# Changing a minibinder for the Clp R domain of ClpB

The target is the Clp R domain of the chaperone ClpB from Enterococcus faecalis.

Target sequence: IEKMTTTLQEAIAEAQKVAVTRQHQEIDIAHLWKIFLQPNHFGRNFYTDAGLDVDAFEREVDNALDEYPSVAGGNVQYGQNLSQNLFHLLQEADSLREEFQDEFLSTEIVLLALMKLKNYRLTKYLMQQGITEKELRKNIEEMRGG

Starting binder: MVEEELKELEEKIEKLPPRLRKALLQLAEYARSIDANKEDFELLKEYVKKMEKAETQEEIISLFALDVIELSRIRRRRKRAKKKQ

Here is the predicted structure of the unmutated complex.
Amino acid sequence: IEKMTTTLQEAIAEAQKVAVTRQHQEIDIAHLWKIFLQPNHFGRNFYTDAGLDVDAFEREVDNALDEYPSVAGGNVQYGQNLSQNLFHLLQEADSLREEFQDEFLSTEIVLLALMKLKNYRLTKYLMQQGITEKELRKNIEEMRGG
Amino acid sequence: MVEEELKELEEKIEKLPPRLRKALLQLAEYARSIDANKEDFELLKEYVKKMEKAETQEEIISLFALDVIELSRIRRRRKRAKKKQ
């Protein structure tokens, strides 16, 4: 039995490829958000609906990826595990899934969960742009009809 | 008893291909941090078997993320049980 929507599973798999391409040993939140912000991805619409300049946010995600340590070496394995931040994000996301009474963890719940990690750089960026957890919750509830 | 079983599992994980090793050790360490019981240990054994059969790194990471979610549910159940005491 699947515990995530297919869309979320695919995003995580694509985030792993970003880490490999960039020679990052871990998959971080930034890698996943790079996928969420691709053209025509749900994440772009999600943030646009919240009033965010998504192109500017995507540049902030790229900056975070550029600053993440790249490791060269013949025996180095890339994209082999989750960073501590992404590990914690998934834990927060599943707590939110339970609160929403969803059977499967979905992309929008993971997007909401970022706001729980108040010290993470992308969360701080969103808060500086006026994005709040409360408004994102409201948008998710409206999207779901109620 | 569970600590000895986790130690044996960690030794088995160290013998697995490098592409699996780091993720599974991360899972084992998380299970140790939540005081995994015998039931949790059996789940870890199943996680190792599923990941070992995976054909691609993308599949391995997806399975790893699912395993993190399941262990998170176990942690929350244990926190609730402790509050009722």

All structures and binding outcomes here are computed predictions, with no assay behind them.

## S62L and V68I

In binder helix 4, S62 grazes target Q9 and A13, while V68 rests on target F87. What is the expected affinity change for the S62L, V68I variant?

Prediction: An increase over the starting binder. L62 packs against target Q9 and I12, and I68 reaches target L90 as well as F87. The larger hydrophobic side chains probably bury more surface, though neither can be credited separately. This variant becomes the reference, the best design so far and the base for further changes.

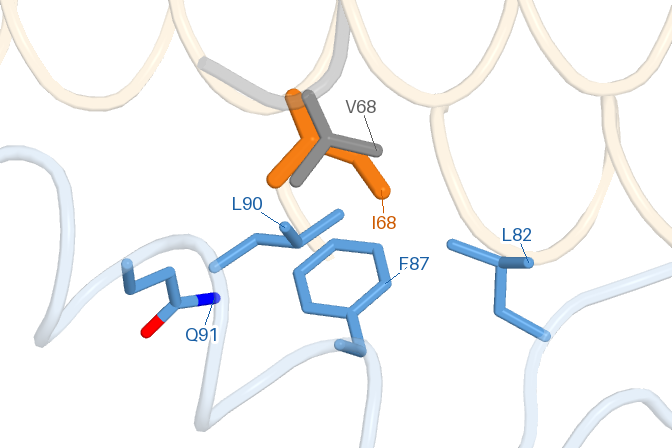
V68I beside target L82, F87, L90 and Q91, with the old side chain gray, the new one orange and target residues blue. Throughout, dashed lines are the polar contacts of just the one model drawn; only those that persist from model to model count as bonds in the text.

## V2E

Binder V2 lies in a loop and has no lasting contact with the target. Would you expect V2E to destabilise the complex?

Prediction: Yes, the complex is likely destabilised, so the reference stands. Glutamate makes no lasting contact either, and the shifts elsewhere do not clearly explain the decline.

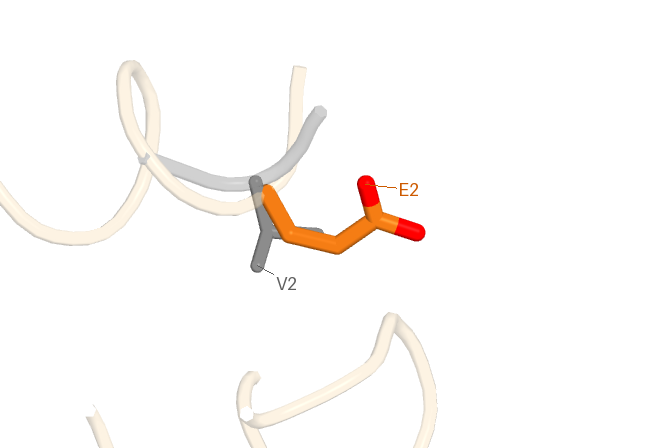
V2E, with no target residue near enough to be drawn.

## S72Q

S72, in binder helix 4, only brushes target Q91. Does predicted binding rise after S72Q?

Prediction: Yes, it rises, and S72Q joins the reference. Q72 lies against target Q91 and hydrogen-bonds to both its side chain and its backbone. The longer polar side chain seems to span a gap that serine cannot.

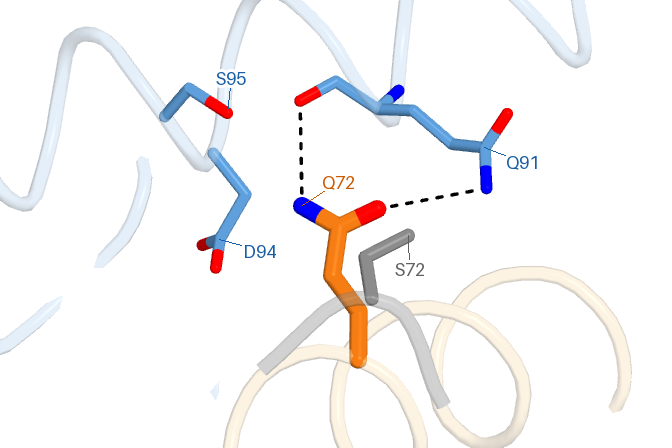
S72Q with target Q91, D94 and S95.

## A65V

A65, in binder helix 4, lightly touches target M4, I12 and L90. After A65V, is the binder expected to attach better?

Prediction: No, about as before, and the reference keeps alanine. V65 nestles among target M4, I12, L82 and L90. This hydrophobic patch apparently has room for valine without rewarding it.

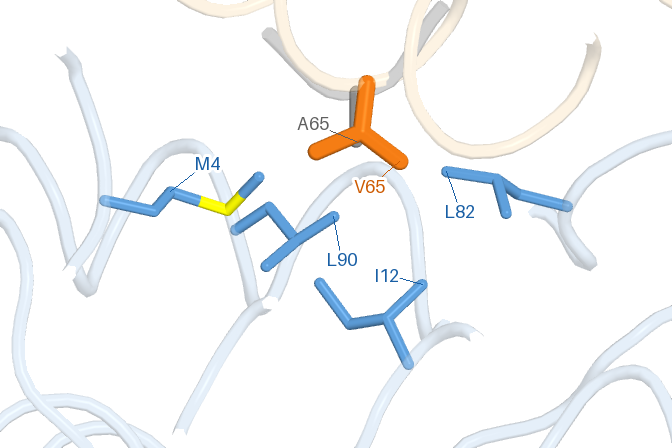
A65V among target M4, I12, L82 and L90.

## K22L

K22, in binder helix 2, lies against target Q80 and N81. What is the expected affinity change for K22L?

Prediction: A large decrease, so lysine stays. L22 still meets target Q80 but loses N81. This polar loop probably suits a long, flexible, charged side chain better than a branched hydrophobic one.

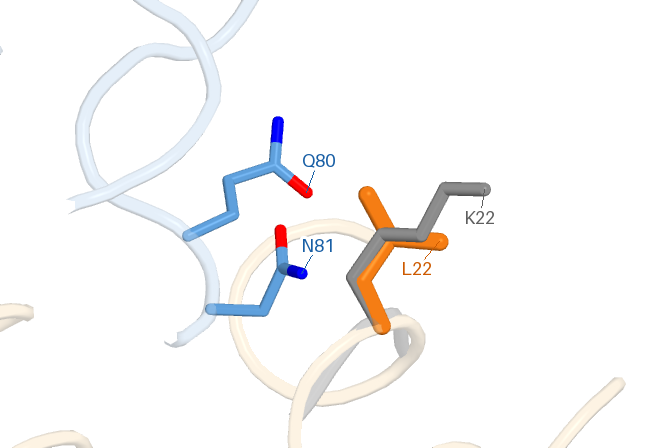
K22L beside target Q80 and N81.

## A23V

Next along binder helix 2, A23 makes only glancing contact with target Q80 and N81. Would you expect A23V to destabilise the complex?

Prediction: No, stability likely stays about the same, and the reference is retained. V23 packs against target N81, but the extra contact brings no evident benefit.

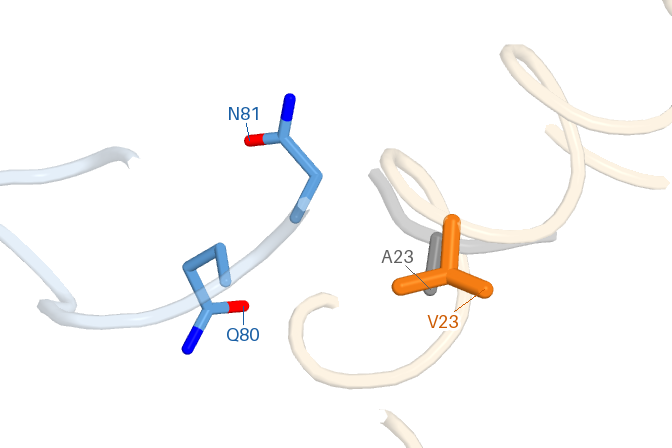
A23V beside target Q80 and N81.

## I68V, R73E and R80K

In binder helix 4, I68 touches target F87, and R80 forms a salt bridge with target E98. Binder R73 pairs with target D94 and hydrogen-bonds to the backbone of target K3, but sits near the target's positive R97. Does predicted binding rise after I68V, R73E and R80K?

Prediction: No, it stays roughly flat, and none is kept. V68 and K80 preserve the contacts with target F87 and E98, while E73 trades arginine's bonds for a salt bridge to target R97. The combined result may hide opposing effects.

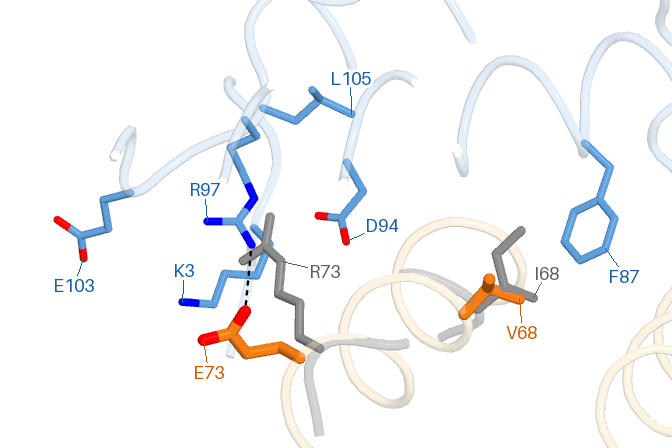
R73E and I68V with target K3, F87, D94, R97, E103 and L105.

## Y30Q, E58Q and F64E

Y30, in binder helix 2, touches target F87 and hydrogen-bonds to target Q91. In helix 4, E58 meets target A13, Q16 and K17, and binder F64 covers target L82 and F87. After Y30Q, E58Q and F64E, is the binder expected to attach better?

Prediction: No, it attaches far less well, and the reference stands. Q30 has no stable target contact. Q58 gains a hydrogen bond to the backbone of target A13 but loses K17, and binder E64 lies against target N81 and L82. Stripping two aromatic rings from target F87 and placing a charge beside L82 are plausible costs, though neither is isolated.

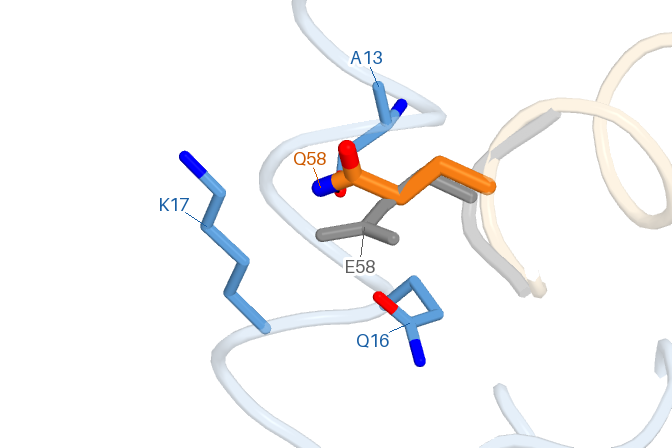
E58Q with target A13, Q16 and K17.

## R73E

Binder R73 bonds to target D94 and the K3 backbone, close to target R97. What is the expected affinity change for R73E alone?

Prediction: A large decrease, so arginine stays. E73 again pairs with target R97, but loses the old bonds and sits near the target's negative D94 and E98. Repulsion may outweigh the new salt bridge. The contacts leave unclear why the same change is tolerated alongside I68V and R80K.

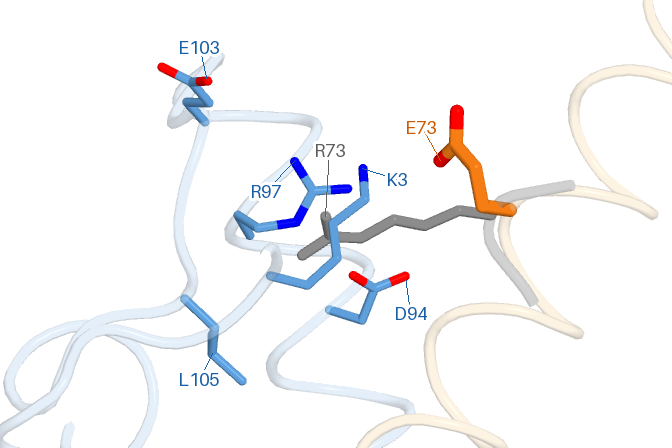
R73E with target K3, D94, R97, E103 and L105.

## Q57Y

Q57, early in binder helix 4, touches target Q16 and Q80. Would you expect Q57Y to destabilise the complex?

Prediction: Yes, though likely only slightly, and glutamine stays. Y57 keeps both contacts and adds a hydrogen bond to target Q77. However, binder E58 and I61 both lose target Q16, and I61 also loses target Q80, suggesting that the ring displaces its neighbours.

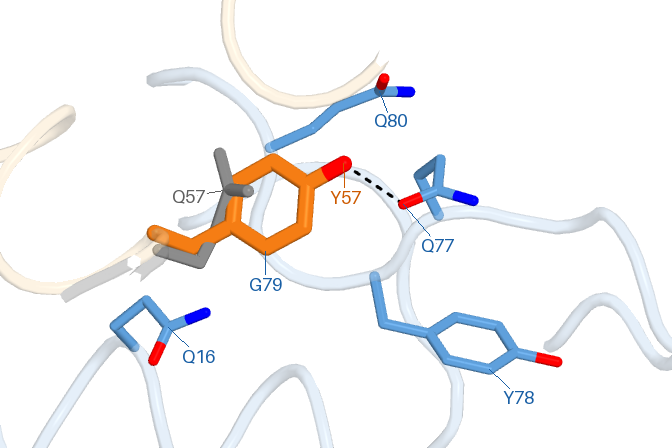
Q57Y with target Q16 and the loop from Q77 to Q80.

## K12E, F64Q and I69L

K12, in binder helix 1, has no persistent target contact. In helix 4, F64 rests on target L82 and F87, and binder I69 on target D94. Does predicted binding rise after K12E, F64Q and I69L?

Prediction: Yes, it rises, and all three enter the reference. L69 reaches target K3, M4, L90, D94 and L105. Binder Q64 stays against target L82 and hydrogen-bonds to its backbone, while binder E12 remains off the interface. Fuller packing and the backbone bond are plausible reasons, but their shares are unknown.

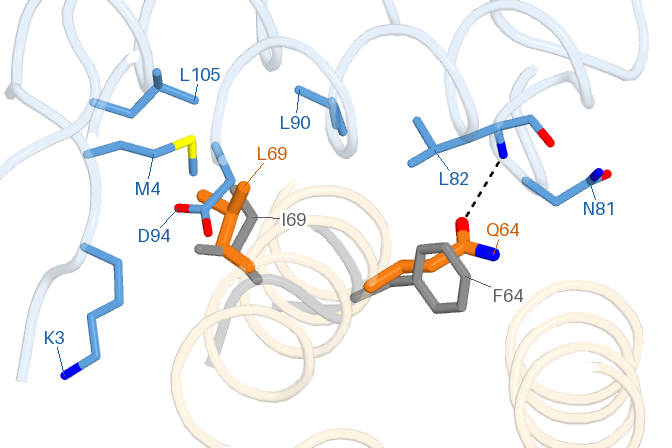
I69L and F64Q with target K3, M4, N81, L82, L90, D94 and L105.

## R19L, E58V and R80H

R19, in binder helix 2, skims target Q77. Binder E58 touches target A13, Q16 and K17, and binder R80 pairs with target E98. After R19L, E58V and R80H, is the binder expected to attach better?

Prediction: No, it attaches less well, and the reference is unchanged. L19 meets target Q25 and uses its own backbone to hydrogen-bond to target N81. V58 loses target K17, and H80 has no lasting partner. Removing charges that complement the target may be the cost, although the changes are not separated.

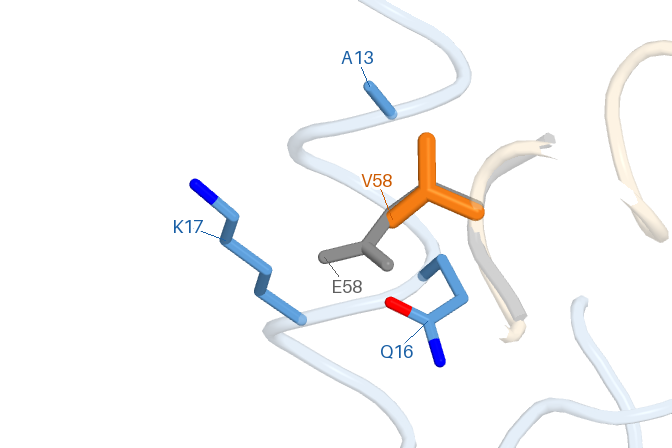
E58V with target A13, Q16 and K17.

## I61T, A65V and Q72S

In binder helix 4, I61 packs against target I27, Q80 and N81. Binder A65 grazes target M4, L82 and L90, and binder Q72 meets target Q91 and D94. What is the expected affinity change for I61T, A65V and Q72S together?

Prediction: A large decrease, so none is kept. T61 touches target Q16 and I27 but leaves Q80 and N81. V65 packs against target M4, I12 and L90, while binder S72 hardly reaches the target. Since A65V alone is neutral and S72Q helps in earlier variants, the shorter side chain at 72 is a likely cause, perhaps together with I61T.

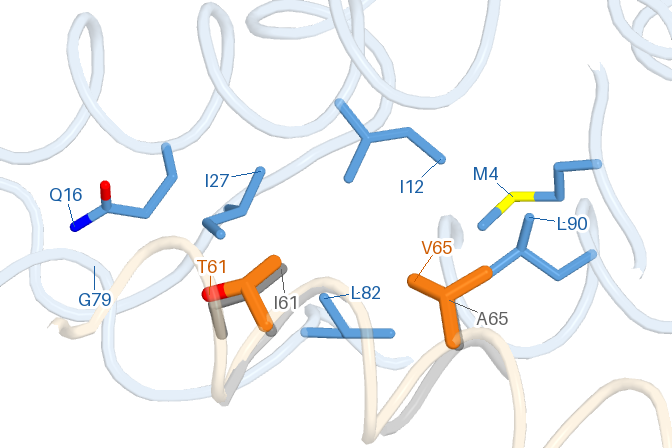
I61T and A65V with target M4, I12, Q16, I27, G79, L82 and L90.

## Y30W, L62H and L66H

Binder Y30 contacts target F87 and Q91. In binder helix 4, L62 lies on target Q9 and I12, and L66 on target K3 and M4. Would you expect Y30W, L62H and L66H to destabilise the complex?

Prediction: Yes, it is likely destabilised, and the reference stands. W30 preserves tyrosine's contacts. H62 hydrogen-bonds to target E2 and H66 to the backbone of target I1, but they lose target I12 and M4, respectively. The polar bonds may not repay the lost hydrophobic packing, though a cost from tryptophan cannot be excluded.

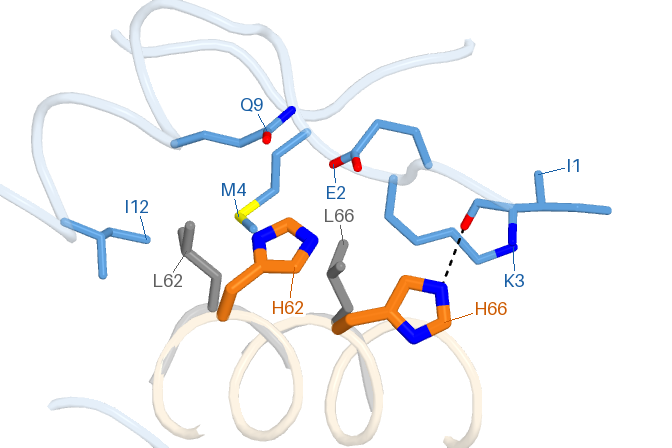
L62H and L66H with target I1, E2, K3, M4, Q9 and I12.

## What does this target want from a binder?

The best design carries K12E, S62L, F64Q, V68I, I69L and S72Q. It is predicted to bind far better than the starting binder, with a confidently modelled interface.

Final binder: MVEEELKELEEEIEKLPPRLRKALLQLAEYARSIDANKEDFELLKEYVKKMEKAETQEEIILLQALDILELQRIRRRRKRAKKKQ

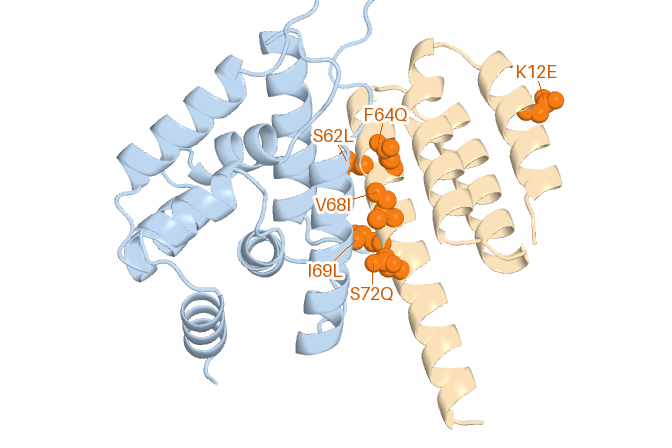
The final complex, with the target pale blue, the binder pale orange and side chains that differ from the start as orange spheres.

The predictions favor hydrophobic side chains along binder helix 4, at I61, L62, L66, I68 and L69, facing target M4, I12, I27, F87, L90 and L105. They also favor an aromatic residue at binder position 30, binder Q64 at the backbone of target L82, and binder E58 near target K17. All of this rests on grouped changes.

Single changes give firmer support to binder K22 against target Q80 and N81, binder Q72 beside target Q91, and binder R73, although its value depends on context. Positive side chains at binder positions 76 and 80 complement target D94 and E98.

The predictions discourage leucine at binder position 22, glutamate at 2 or by itself at 73 and, mildly, tyrosine at 57. Valine at 23 or 65 adds contact without improving predicted binding.